The target was a 4'-phosphopantetheinyl transferase family protein from Gammaproteobacteria.

Target sequence: MKSEHARVRTQAGLDLLAHALRGLDVAESAIERIGFGAGGRPEISGAPGFSISHSDRLVACAVDDDTRDSRPGEHRLVGLDVEARRPIVPARLARLMSPGQAAIVEDEPDRFFDFWCAREATVKASGRVGLARIRSLDLHGDHARLDAHDWPLQPLDLVPGYAACIASDRPIGPVRSERITLTG

Starting minibinder: MRLVLNLRQWRALRRRLRPSVVVAARELDDVDSRITEDEDAQYVVEFDENGNYTVTITRRRRR

Co-folded model of the target and the binder:
Amino acid sequence: MKSEHARVRTQAGLDLLAHALRGLDVAESAIERIGFGAGGRPEISGAPGFSISHSDRLVACAVDDDTRDSRPGEHRLVGLDVEARRPIVPARLARLMSPGQAAIVEDEPDRFFDFWCAREATVKASGRVGLARIRSLDLHGDHARLDAHDWPLQPLDLVPGYAACIASDRPIGPVRSERITLTG
Amino acid sequence: MRLVLNLRQWRALRRRLRPSVVVAARELDDVDSRITEDEDAQYVVEFDENGNYTVTITRRRRR
């Protein structure tokens, strides 16, 4: 049961990656070469950086679109996180926030997911994930500070009811967000 | 600014837009698990003040 849900989400994430790569004229067969870097982050050698995230019913994939200006052997690091907004008890989450953020969340509980998404996206972009790392980084609005480096951030409005954020090791230029829906 | 496009118009616009990052999202309850371009789909493009933009791709459920 649990492995079946994980398999469906994994396949949905790979389908989104294939879709994004087709839009960049990258052969979707590149997905067959997915490997894992030293820190466990998935990557495709020679292809754009990417990050896949899911929460509740939402699956999303971010792909670096800077193929024309890519230096040999250098890929933009991209982290993506999405989080279903849901009720929280702020006091139970205080250790996951700075004092200033905790004060904001007391008045606006949904803002917790914005802060958490930014933290998660940053740690994913860095390639080494862990709760201690998520807790230790600093958020400064348009960037995070982690590993003595700045990590540009871009919050996204992908789907109502979800927080979403991209982080990168380089400035994030124009973002195209694609939301795929069905009617009928 | 908000544009409502068909597939051909979207393809033409997409060739002129050069984003830095592309993010695609869908909900898991979609019937068609493969994402393909659809001549009957509607593409709603909305730009913000920073040059970012959102494309809402609406497809009819298959019968």

Every structure here was predicted, and every binding outcome was computed from those structures rather than measured.

## Design 1: R18G/N52Y

We began with two swaps, R18G/N52Y. The binder's loop residue Arg18 lay near the target's like-charged Arg68, while its strand residue Asn52 packed on target Val175 and hydrogen-bonded to that residue's backbone. As a result of the pair, predicted affinity decreased, and the starting binder remained our reference. Gly18 made no lasting contact, and Tyr52 traded the bond to Val175 for one to target Gln154. That trade or a floppier loop could have been responsible.

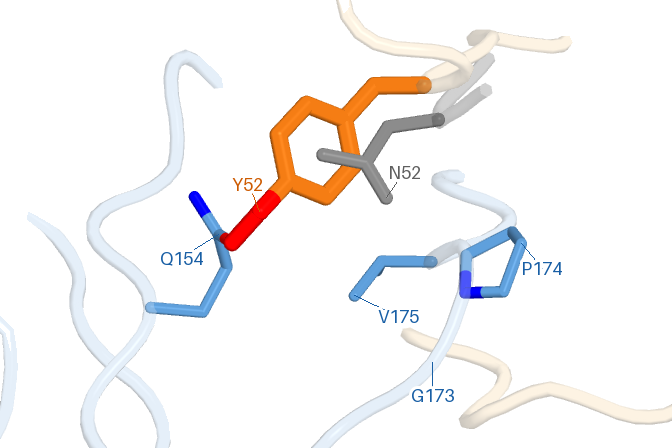
N52Y beside Gln154, Pro174 and Val175, with the old side chain gray, the new one orange and target residues blue. Only one of the repeated predictions is pictured each time, with dashes for its possible hydrogen bonds; the discussion ignores those that don't recur across predictions.

## Design 2: R14M/G51A

In the binder's helix, Arg14 packed on target Arg176, and in a strand, Gly51 grazed target Pro174. Against the target, the R14M/G51A form was predicted to perform on a par with the reference, which we kept. Both new residues made the same contacts as the old, suggesting that the packing at position 14 needed no charge.

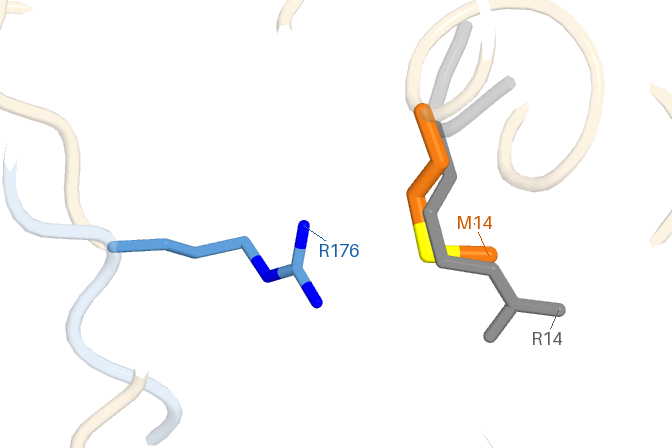
R14M next to target Arg176.

## Design 3: D29W/I35T

Both swaps fell in binder loops. Asp29 formed a salt bridge with target Arg57, while Ile35 packed on target Leu16, His19 and Ile180. Introduced into the binder, D29W/I35T left modelled affinity about the same, and the reference stood. Trp29 lay against target His5, Val8 and Arg57, while Thr35 kept only His19. Gains at one site may have offset losses at the other.

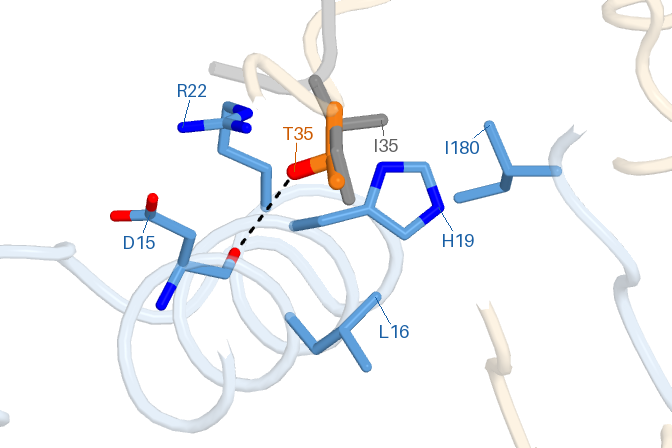
I35T among target Leu16, His19, Arg22 and Ile180.

## Design 4: A25T

The binder's Ala25, in a strand, packed on target Ala60 and made backbone hydrogen bonds to target Glu178 and Ile180. For variant A25T, computed affinity fell relative to the reference. Threonine kept those contacts and also reached target Leu158. More contact had not helped, perhaps because a branched, polar side chain fitted poorly in this nonpolar spot.

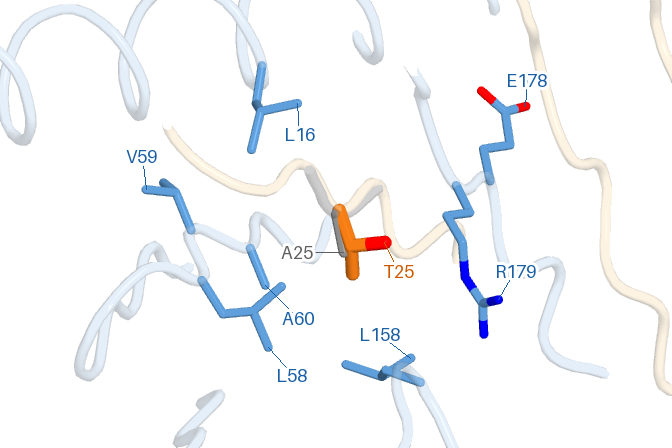
A25T near target Ala60, Leu158 and Glu178.

## Design 5: S20Y

Ser20, in the loop leading into that binder strand, hydrogen-bonded to target Arg76 and the backbone of Gly173. Its own backbone paired with target Asp65 and Pro174. Applied to the reference, S20Y disfavored binding in the prediction. Tyrosine kept the backbone pairing and packed on target Asp66, but lost the bonds to Arg76 and Gly173. Serine's short reach probably placed its hydroxyl where tyrosine's could not go.

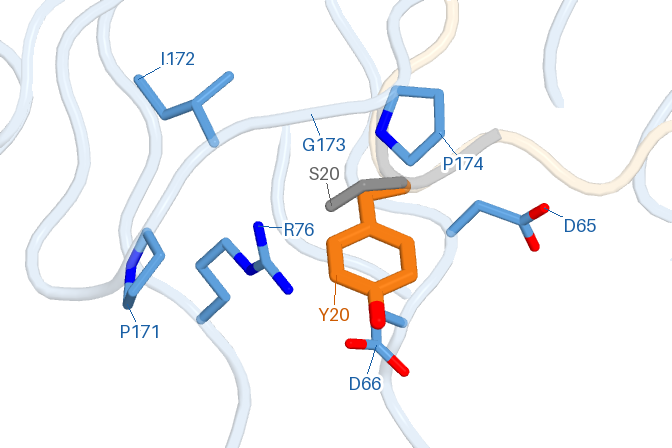
S20Y with target Asp66, Arg76, Gly173 and Pro174.

## Design 6: S20Y/A24M

Here the same serine swap was joined by one at the binder's Ala24, whose only contact was backbone pairing with target Cys61. According to the prediction, S20Y/A24M made the binder far worse at holding the target. Tyr20 again lacked serine's side-chain bonds. Met24 pressed on target His19, Ala20 and Glu178, and neighboring binder Ala25 lost its backbone bond to target Ile180. Since S20Y alone had cost less, methionine likely added harm by crowding the paired strands.

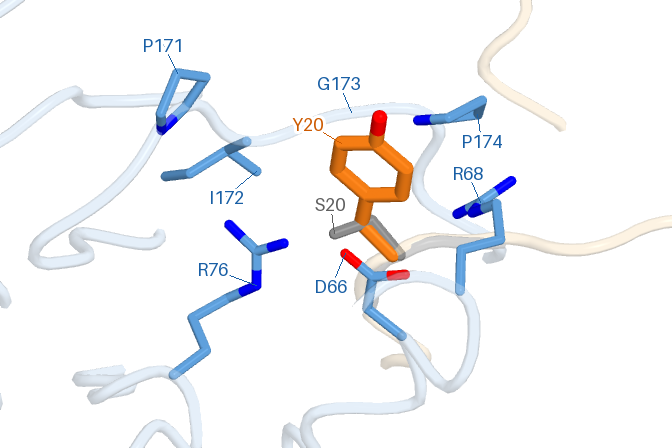
S20Y in the double variant, near target Asp66, Arg68 and Arg76.

## Design 7: R59I

Toward the binder's C-terminus, the strand residue Arg59 paired its backbone with target Thr181 and Thr183 and packed on Leu182. As a result of R59I, predicted affinity increased, and this design became the reference. Isoleucine kept both the pairing and the packing. Being hydrophobic and well suited to strands, it plausibly made a better partner for leucine than a flexible, charged side chain did. Elsewhere, binder Asp29 lost its salt bridge to target Arg57.

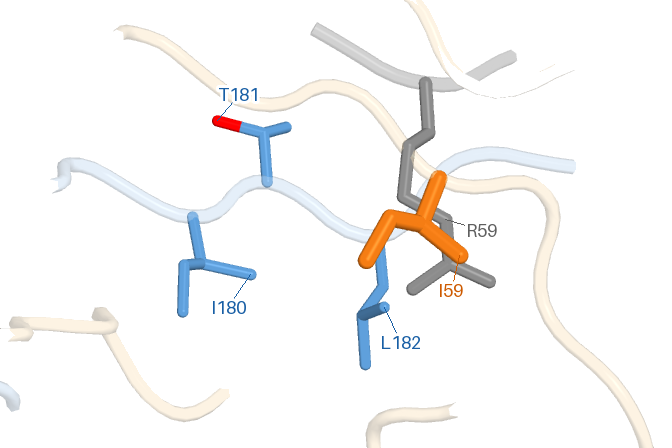
R59I beside target Ile180, Thr181 and Leu182.

## Design 8: Y53T/R60P

In the same binder strand, Tyr53 packed on and hydrogen-bonded to target Arg176, and its backbone paired with Val175 and Ser177. The binder's Arg60 only brushed target Thr183. The Y53T/R60P form was predicted to perform better than the reference and replaced it, carrying R59I along.

Thr53 gave up the hydrogen bond to Arg176 but kept the rest, and Pro60 remained peripheral. Threonine may have favored the strand, or proline stiffened its end, but the contacts offered no clear explanation and neither swap was tested alone.

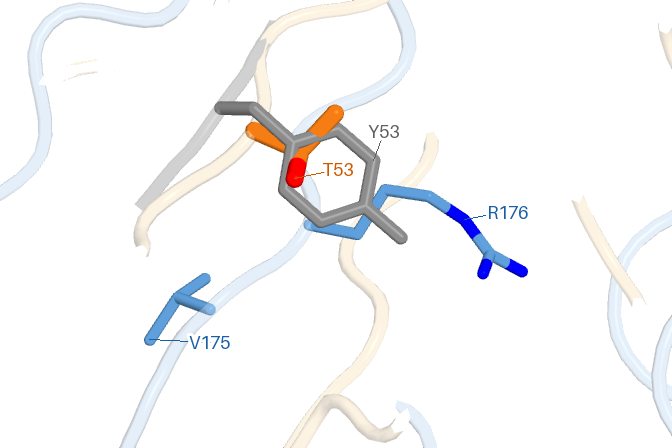
Y53T beside target Val175 and Arg176.

## Design 9: V23G/D29L

The binder's strand residue Val23 nestled among target Ala62, Leu80, Leu156 and Leu158, with backbone bonds to Arg176 and Glu178. Its Asp29 now scarcely reached target Arg57. Introducing V23G/D29L severely compromised predicted affinity. The binder could not be placed reliably, so there were no new contacts to read. Glycine would empty a hydrophobic pocket and loosen the strand, making it the likelier cause, though the swaps were not separated.

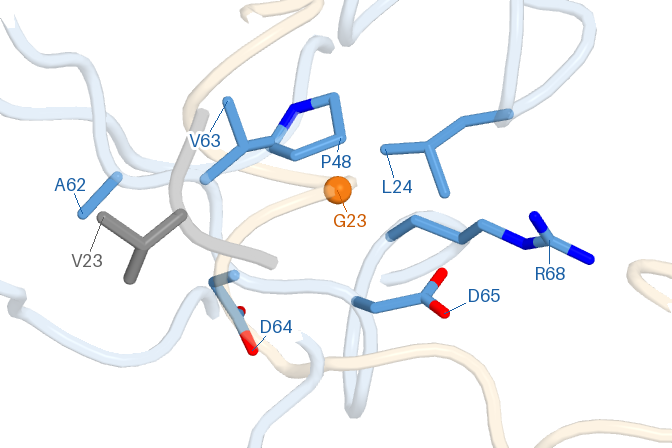
V23G overlaid on the reference's pose, with target Ala62, Val63 and Asp64.

## Design 10: D30E

The binder's loop residue Asp30 had only a glancing contact with target Arg57. For variant D30E, computed affinity roughly matched the reference, which stayed. Glu30 found no consistent partner, so the longer acid apparently had little to offer here.

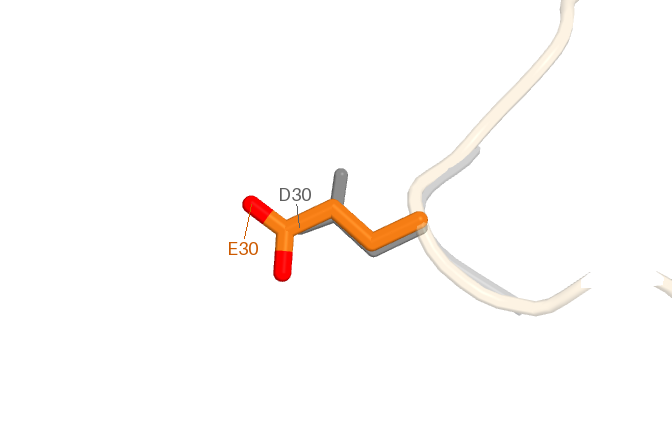
D30E, with no target residue close enough to draw.

## Design 11: T53I

We returned to the binder's Thr53, which packed on target Arg176 and paired with Val175 and Ser177. Applied to the reference, T53I was binding-neutral in the model and was not adopted. Isoleucine made the same contacts. Both residues branch close to the backbone, so shape may have mattered more than threonine's hydroxyl.

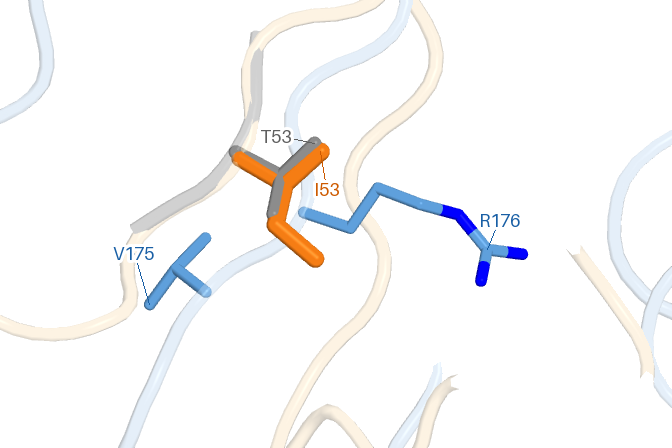
T53I next to target Val175 and Arg176.

## Design 12: R63Q

Arg63, the binder's C-terminal residue, had no persistent contact with the target. According to the prediction, R63Q made the binder no better or worse at holding on, and arginine stayed. Glutamine was equally unengaged, as one might expect of a loose tail.

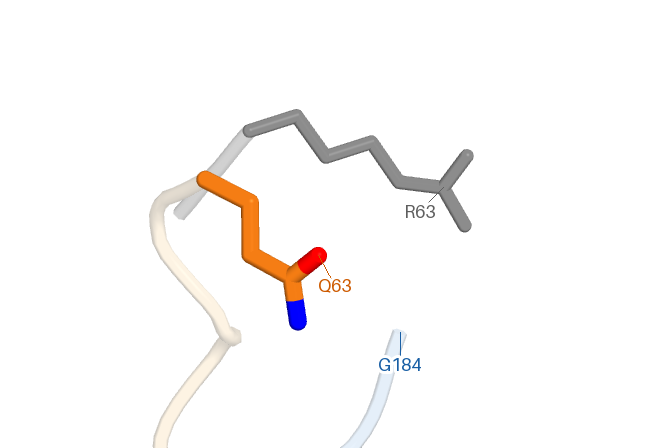
R63Q near target Gly184.

## Design 13: D29Q

This swap removed the charge from the binder's Asp29, which lightly touched target Arg57. With D29Q, predicted affinity held, and so did the reference. Gln29 merely skimmed target Leu182, suggesting that this loop position contributed little with either side chain.

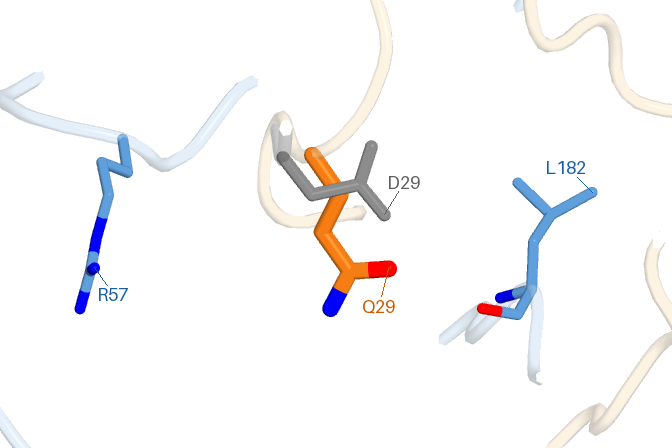
D29Q with target Arg57 and Leu182.

## Design 14: I59K

The binder's Ile59 rested on target Leu182 between backbone bonds to Thr181 and Thr183. Against the target, the I59K form was predicted to perform worse than the reference. Lysine preserved the backbone bonds but lost the packing on Leu182. Isoleucine had now outdone both arginine and lysine, supporting the idea that this site preferred a compact hydrophobic group.

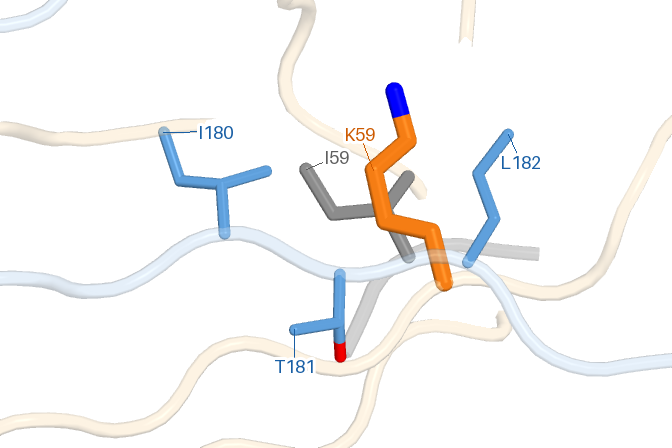
I59K beside target Ile180, Thr181 and Leu182.

## Design 15: A24E

This time the binder's Ala24, backbone-paired with target Cys61, was changed alone. Introduced into the binder, A24E greatly weakened modelled affinity. Glutamate hydrogen-bonded to target His19 and packed on His19 and Ala20, but sat near the like-charged Glu178. Binder Val23 also lost contact with target Leu80. Together with the methionine result, this pointed to a shortage of room, probably compounded here by repulsion.

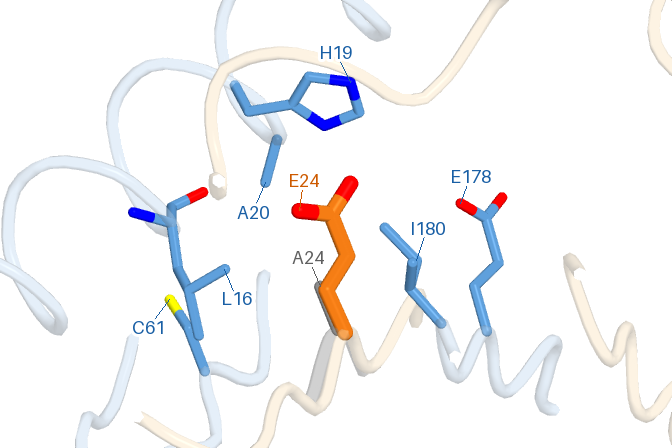
A24E among target His19, Ala20, Cys61 and Glu178.

## Design 16: E27Q

The binder's strand residue Glu27 had begun with a salt bridge to target Arg57, but in the reference it only packed on Val159. For variant E27Q, computed affinity was about level with the reference, which we retained. Gln27 made faint contacts with target Arg57, Leu58, Val159 and Ile180, so the charge seemed dispensable.

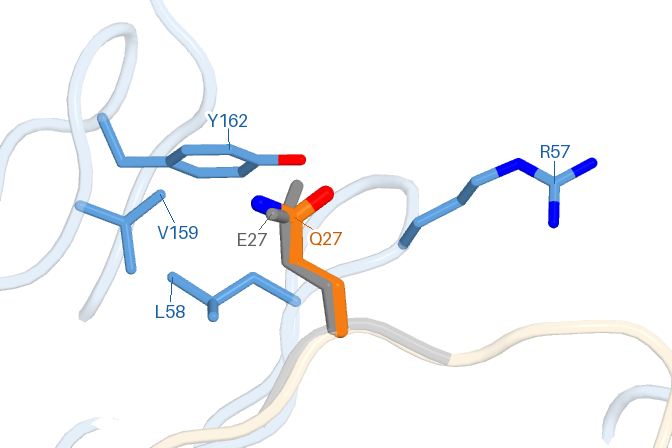
E27Q near target Arg57, Leu58, Val159 and Tyr162.

## What the predictions favored

The best binder overall was design 8, carrying Y53T/R59I/R60P. It was predicted to bind far better than the start, with a confidently modelled interface.

Final sequence: MRLVLNLRQWRALRRRLRPSVVVAARELDDVDSRITEDEDAQYVVEFDENGNTTVTITIPRRR

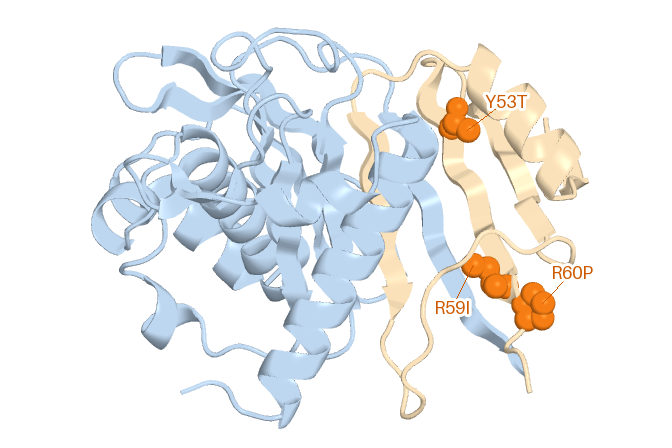
The final complex, with the target pale blue, the binder pale orange and the changed side chains as orange spheres.

The predictions favored a binder that paired two strands with the target's backbone. Binder residues 20 to 28 ran between the target's Arg57 to Asp66 and Pro174 to Ile180 stretches, while residues 53 to 61 followed target Val175 to Thr183.

Along the first segment, fit appeared to matter most. The models favored a small hydrogen-bonding serine at 20, a hydrophobic valine at 23 facing the target's leucines, and alanines at 24 and 25. Along the second, they favored isoleucine at 59 against target Leu182. Threonine and isoleucine served equally at 53, with proline at 60 present in both cases. Binder positions 27, 29, 30 and 63 tolerated the single swaps tried.

The changes to avoid, by these predictions, were tyrosine at 20, bulk or negative charge at 24, threonine at 25, long basic side chains at 59 and, probably, glycine at 23. Extra contacts were no guarantee of better predicted binding, especially where small residues already fitted between the strands.